Substitutions in a nanobody modelled against uroporphyrinogen-III synthase

The target was uroporphyrinogen-III synthase from Rickettsiales, an enzyme of tetrapyrrole biosynthesis, possibly represented here by a single domain. The site lay mainly along its C-terminal stretch, where a strand and a later helix adjoin hydrophobic residues from elsewhere in the chain. All structures and binding effects described here were computed, not observed.

Target sequence: MKILLTRPYNLALNSRDKIVNLGEKPDIIPLINIKYINKKIIDDNFQYIILTSQNAVVFFQKNSWMKNKIILTVGDMTKNLLMQLDCKKVFLCEKDVLSLINSICKTIDKTSNILYICGDHLSCDLKEELKYYGYDNVISHVIYKSEAVKSLTKNQIEIINNDVGIIMFYSSRTAEIFFSLFKKYKFFTDNKVAICISKKCAQHISQLKWKDIKIASYPNENNMMELL

Starting nanobody: QVQLVESGGGLVQAGASLRLSCAASGSGLGFGVEIMGWYRQAPGKQRELVAAIKNLLGRTNYADSVKGRFTISRDRAKNMVYLQMNSLKPEDTAVYYCNFRSTSYGETSESWGQGTQVTVSS

Predicted structure:
């Protein structure tokens, strides 16, 4: 039974390596393309850096002098990547953005200068959410564009229809994009198992007929792999 | 609901072999079943995992006490799971239970058979 990975290509490579260790060879068809923006930071008057996506970790590769700032983040995968880059001041690492906001409100002074490293497509506008709680000194620094895939090649459609039995969804946005592509190409999904990172992710594709939908008990790579 | 019927138990001498079978029927079979497995319970002891097979990729897991002697397998077309037990020891004496665990749409359900007795004499 062949596995399809749909997450952005660089993140898919990490998932691919874990699946290869299980003895399988997955296909990768990214439904989101990440394009990095070369934007310099001139001002160094902030103490805290927030990032909520693994895609933002590359900031520290290009700005190594920032590795000494206090980091507030979401997700074990993002923390692990930060530690691989020798970012040792990870003060907060919460399971989701709402938990992160709650912890910030409990532990970070409202007058603090905060840099928010992000992409151009936000599922949650963290700057505006923190402003609601009195954090008026948050600066958003957009370092990448997240572009939805609008079309697939004939070969990619063939792979989805004929070769794949398991499709893995690591985000709600990726599931949404898959549903949009389904409406365009009318994929065969009733013979396939969907593996979803969360219930929210599964809701975007649950109206399609699947052989089964499996949902990770906790939203991380290990719990996605446990469903295989 | 899934119904599980075990068979193949019995009384054997140490060193012998037995093959247990579990027939599954009812609604909820197929890819909805995440794990199929065998547990055992000796008198006065807790039920313990013997062997399991994950349905999607067919990966197997064994208790340390049975590795190299027992083999779990399945026939998906017949909705059967098997436990081949070789080189049986008196400490393998127990009631053996078939177990199917299903996780679909975030909902977990579990089915157990009534058990089959395996007795290994010294």
């Amino acid at each position: 039974m062949k596995i399809l990975l749909t997450r952005p290509y660089n993140l898919a490579l990490n998932s691919r390596d874990k699946i290869v260790n299980l003895g399988e060879k997955p296909d990768i068809i990214p439904l989101i393309n990440i394009k990095y923006i070369n934007k310099k930071i001139i001002d160094d008057n902030f103490q805290y850096i927030i990032l909520t996506s693994q895609n933002a970790v590359v900031f520290f590769q290009k700005n190594s002098w920032m590795k000494n700032k206090i980091i507030l983040t979401v997700g074990d995968m993002t923390k692990n990547l930060l530690m691989q880059l020798d970012c040792k001041k990870v003060f907060l690492c919460e399971k989701d953005v709402l938990s992160l906001i709650n912890s910030i409100c409990k532990t970070i002074d409202k007058t603090s200068n905060i840099l928010y490293i992000c992409g151009d497509h936000l599922s949650c506008d963290l700057k505006e959410e923190l402003k609601y709680y009195g954090y008026d000194n948050v600066i958003s620094h957009v370092i990448y564009k997240s572009e939805a895939v609008k079309s697939l090649t004939k070969n990619q459609i063939e792979i989805i229809n004929n070769d794949v039995g398991i499709i893995m969804f690591y985000s709600s946005r990726t599931a949404e994009i898959f549903f949009s592509l389904f409406k365009k190409y009318k994929f065969f999904t009733d013979n396939k198992v969907a593996i979803c990172i969360s219930k929210k992710c599964a809701q975007h594709i649950s109206q399609l007929k699947w052989k089964d939908i499996k949902i990770a008990s906790y939203p991380n790579e290990n719990n996605m792999m446990e469903l295989l | 609901q899934v119904q599980l019927v075990e068979s193949g138990g019995g009384l054997v001498q140490a060193g012998a072999s037995l093959r247990l079978s579990c027939a599954a029927s009812g609604s909820g079979l197929g890819f909805g079943v995440e794990i199929m497995g065998w547990y055992r319970q000796a008198p006065g002891k807790q039920r313990e995992l013997v062997a399991a097979i994950k349905n999607l990729l067919g990966r197997t897991n064994y208790a340390d006490s049975v590795k190299g002697r027992f083999t779990i397998s399945r026939d998906r077309a017949k909705n059967m799971v098997y436990l081949q037990m070789n080189s049986l020891k008196p400490e393998d004496t127990a009631v053996y239970y078939c177990n199917f665990r299903s996780t679909s749409y975030g909902e977990t359900s579990e089915s157990w058979g009534q058990g089959t007795q395996v007795t290994v004499s010294s």

Numbering is sequential along each chain, without an antibody scheme. In the starting model, the nanobody's CDR1 and CDR3 loops met the target strand spanning D212 to I215, while CDR2 lay against target L22, E24, V193, E226 and L228. Each design was made from, and compared with, the best so far, termed the incumbent. All substitutions were in the nanobody.

The first design, T103->V + Y105->A in CDR3, scored below the starting nanobody. T103 had formed a backbone hydrogen bond with target K214, and Y105 had both packed against target I213 and bonded to it backbone to backbone. The variant could not be placed reliably. Losing the hydroxyl at 103 or the ring at 105 may have unsettled the loop, but the two were not separated.

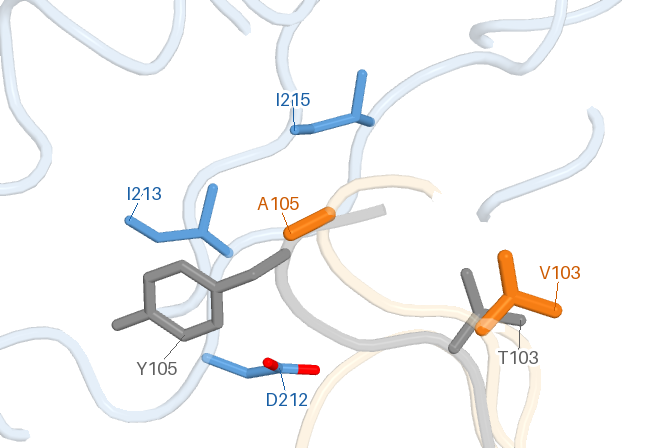
T103->V + Y105->A laid onto the earlier pose near target D212, I213 and I215, with old side chains gray, new ones orange and target residues blue. These views use one predicted model apiece and draw its polar contacts as dashes; the text goes by what most predictions agree on, which may be fewer bonds.

F31->S in CDR1 gave a poorer predicted binder. The phenyl ring had rested on target M1, V193 and K211, with its backbone bonded to K214. No dependable pose emerged for serine, which is probably too small and polar to cover that greasy patch.

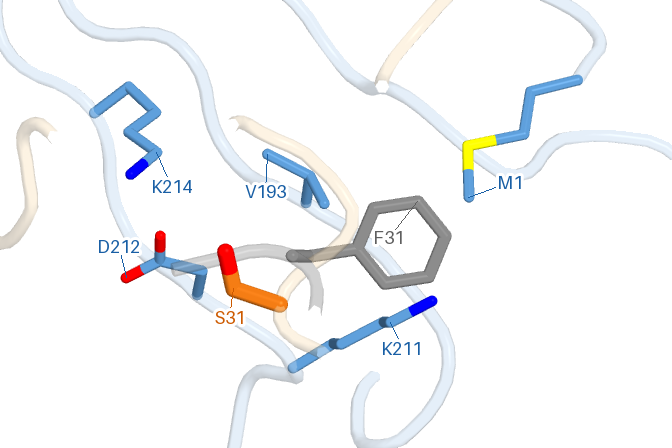
F31->S beside target M1, V193, K211, D212 and K214.

With Y105->W, the modelled interface deteriorated and the binding geometry became uncertain. The bulkier indole may have fitted poorly where tyrosine lay against target I213, disturbing the backbone pairing.

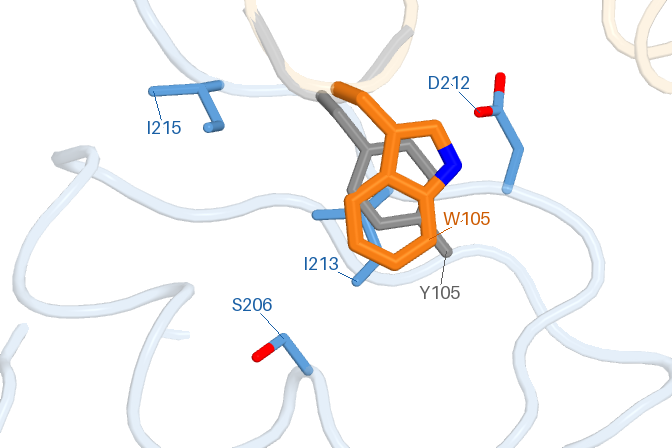
Y105->W with target S206, D212, I213 and I215.

F31->A was computed to be unfavorable, again without a trustworthy pose. Alanine is nonpolar but short, so the result suggested that reaching target M1 and V193 takes bulk as well as hydrophobicity.

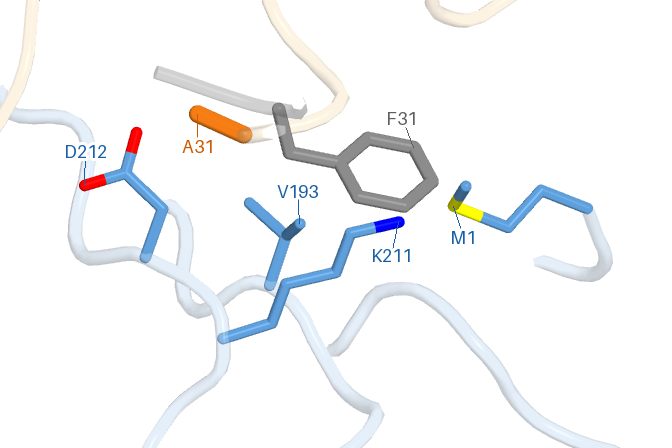
F31->A near target M1, V193, K211 and D212.

In CDR2, L57->I + R59->H was inferior by the score. L57 had packed against target E24 and L228, while R59 lay on L22 and bonded to the L228 backbone. Isoleucine branches closer to the backbone and histidine lacks arginine's reach. Either could have mattered, as the new arrangement was unresolved.

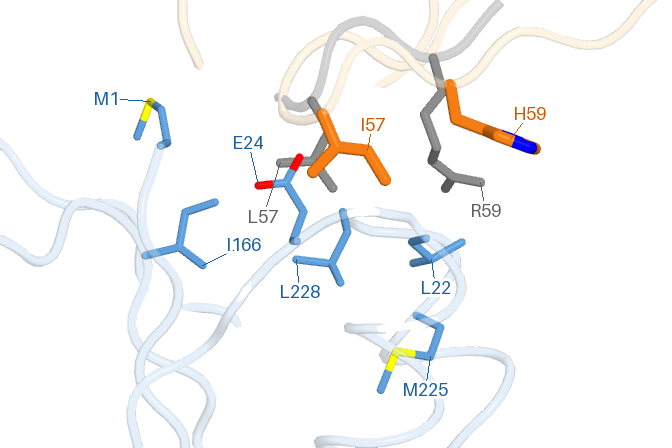
L57->I + R59->H among target M1, L22, E24, I166, M225 and L228.

G32->K in CDR1 scored far above the starting design and became the incumbent. Glycine had only grazed target D212 and K214, whereas the lysine's backbone formed a hydrogen bond with K214. In CDR2, K54 gained packing on target L228 but lost its salt bridge to E226, and L56 left L228. Because the new bond used the main chain, the benefit may have come from restraining a flexible loop more than from adding charge.

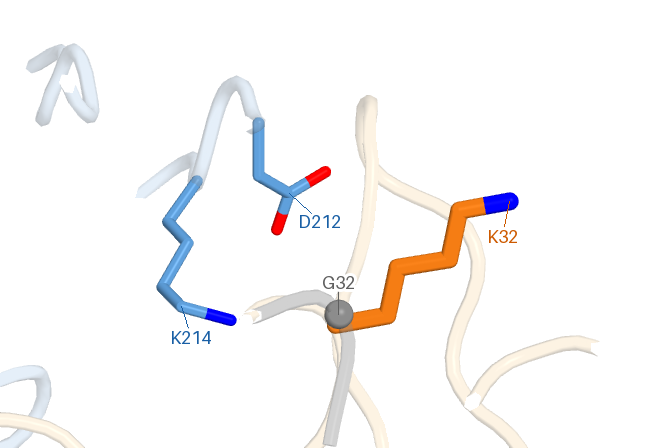
G32->K next to target D212 and K214.

When F31->S was repeated on this background, the modelled interface deteriorated sharply and no reliable placement was found. The new bond at position 32 apparently could not replace the ring's packing on target M1, V193 and K211.

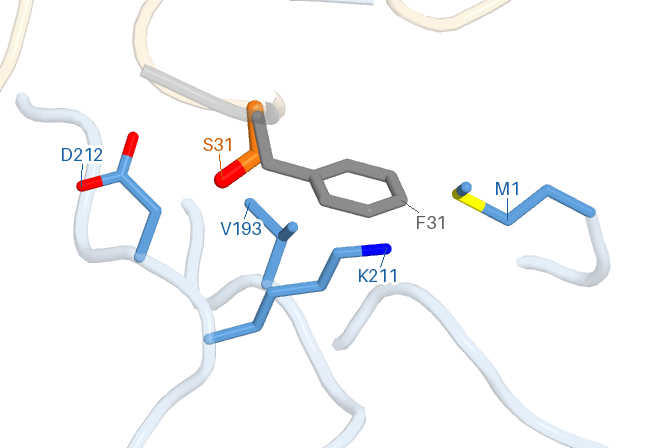
F31->S with target M1, V193, K211 and D212.

V33->Y + S104->R produced a much poorer predicted binder of uncertain orientation. V33 in CDR1 had made only marginal contact with target K214, and S104 in CDR3 had hydrogen-bonded to D212. Both replacements added considerable bulk beside the strand, so crowding was plausible, though this design could not apportion the effect.

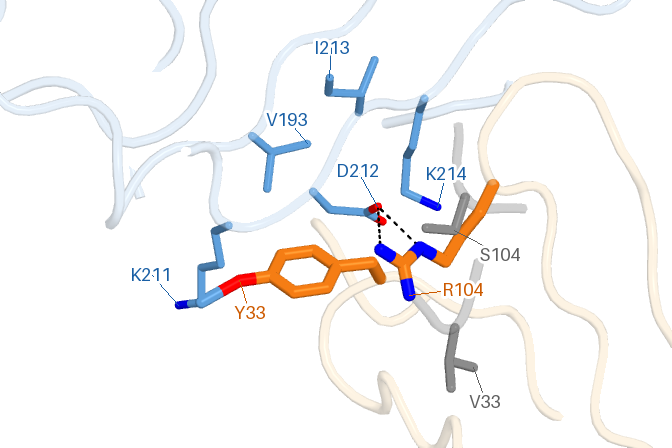
V33->Y + S104->R alongside target V193 and K211 to K214.

The CDR3 pair T103->S + G106->V scored far below the incumbent and yielded no credible pose. T103 had supplied a backbone bond to target K214, while G106 merely brushed K199 and I215. Valine may have excluded a bend available to glycine, but an effect of the serine could not be ruled out.

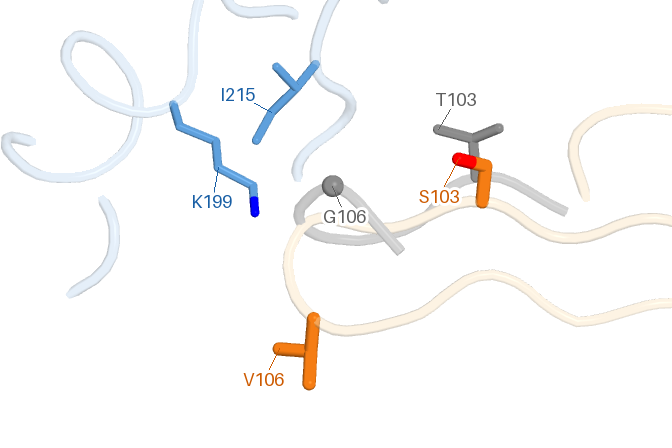
T103->S + G106->V near target K199 and I215.

L57->Y + Y105->S was computed to be strongly unfavorable. In the incumbent, L57 nestled against target I3, E24 and L228, and Y105 lay on I213. With the variant's position in doubt, crowding at the first site and lost packing at the second both remained possible explanations.

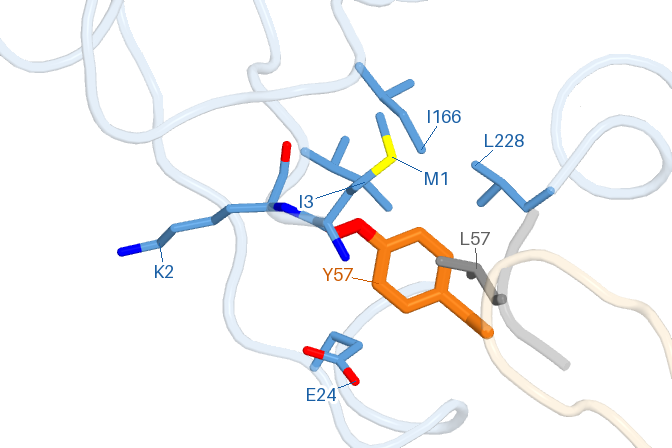
L57->Y, one substitution of the pair, with target M1, K2, I3, E24, I166 and L228.

K54->Y was markedly inferior by the score. Lysine had bonded to the backbone of target E226 and packed on L228, whereas tyrosine only packed on E226. Nanobody E34 gained a salt bridge to target K214 and L56 returned to L228, but F31 lost M1 and V193, and K32 lost its bond to K214. The change in CDR2 thus seemed to displace CDR1 at a cost the new contacts did not offset.

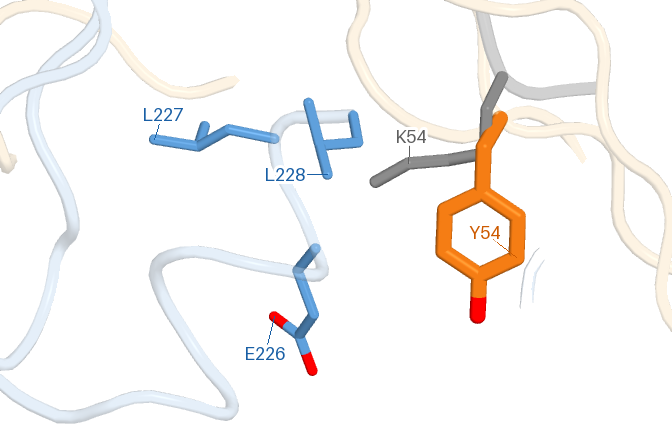
K54->Y beside target E226, L227 and L228.

For K54->R + L56->F, the modelled interface deteriorated greatly, leaving no well-defined pose. K54 had engaged target E226 and L228, and L56 had fitted against I166, V193 and K214. Both replacements kept the chemical class but were larger, suggesting limited room at one or both positions.

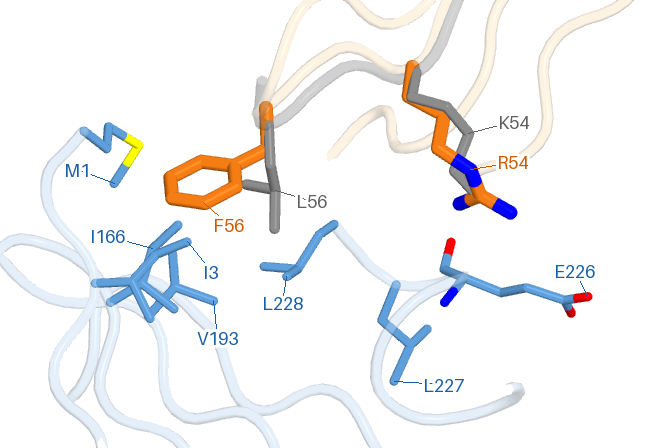
K54->R + L56->F laid onto the earlier pose among target M1, I3, I166, V193 and E226 to L228.

S104->R alone also scored far below the incumbent and could not be positioned with confidence. Although arginine can pair with aspartate, it probably overshot the space where serine bonded to target D212, and target K211 and K214 may have repelled it. This substitution could by itself account for the earlier result with V33->Y, whose own effect remained unknown.

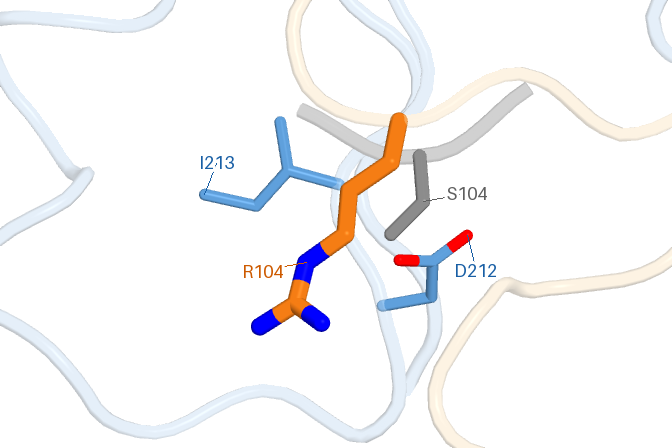
S104->R laid onto the earlier pose by target D212 and I213.

K32->Q + T103->N was a better predicted binder and became the incumbent. Both positions kept their backbone bonds to target K214, N103 added a hydrogen bond to the I215 backbone, and K54 recovered its salt bridge with E226. The asparagine amide suits an exposed strand edge, and glutamine removes a positive charge near K214, but neither could be credited individually. The bond at 32 evidently did not require lysine.

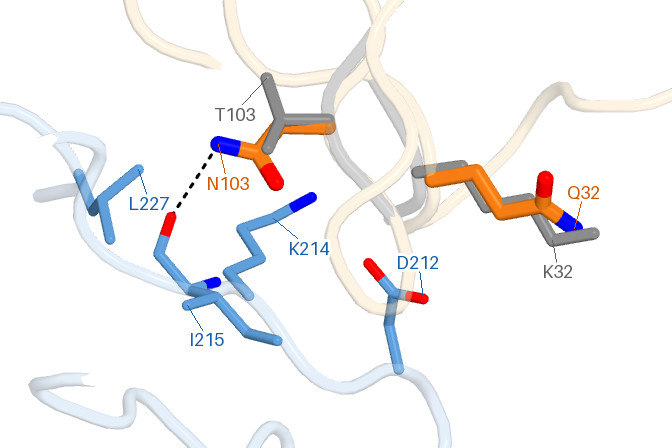
K32->Q + T103->N with target D212, K214, I215 and L227.

Y105->R left the score essentially unchanged and was not carried forward. Arginine retained the backbone pairing and packing with target I213, though not tyrosine's packing on D212. Its long, flexible chain probably stood in for the ring in a way that the rigid, broader tryptophan had not on the starting background.

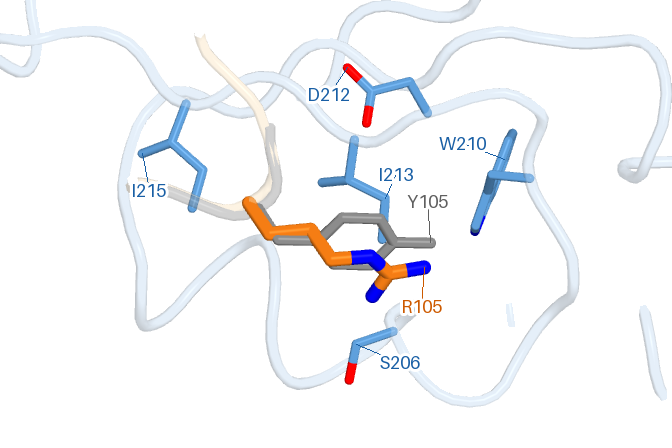
Y105->R near target S206, W210, D212, I213 and I215.

The best design overall carried G32->Q + T103->N. It scored far above the starting nanobody, and its interface was predicted with moderate confidence.

Final nanobody: QVQLVESGGGLVQAGASLRLSCAASGSGLGFQVEIMGWYRQAPGKQRELVAAIKNLLGRTNYADSVKGRFTISRDRAKNMVYLQMNSLKPEDTAVYYCNFRSNSYGETSESWGQGTQVTVSS

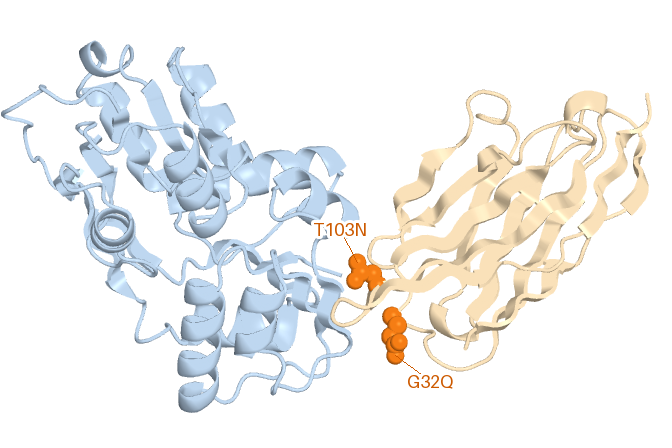
The final complex, with the target pale blue, the nanobody pale orange and side chains differing from the start as orange spheres.

Overall, the predictions favored a binder that hydrogen-bonds along the target's D212 to I215 strand and covers the adjacent hydrophobic surface. In CDR1, they favored a large hydrophobic residue at 31, here phenylalanine on target M1, V193 and K211, and glutamine or lysine over glycine at 32. In CDR3, they favored small polar residues, N103 toward target I215 and S104 toward D212, with tyrosine or arginine at 105 against I213. In CDR2, lysine at 54 suited target E226 and L228. L56, L57 and R59 completed the packing, although they, like V33 and G106, were changed only in pairs. The clearest things to avoid, by these predictions, were small residues at 31, tyrosine at 54, arginine at 104 and tryptophan at 105.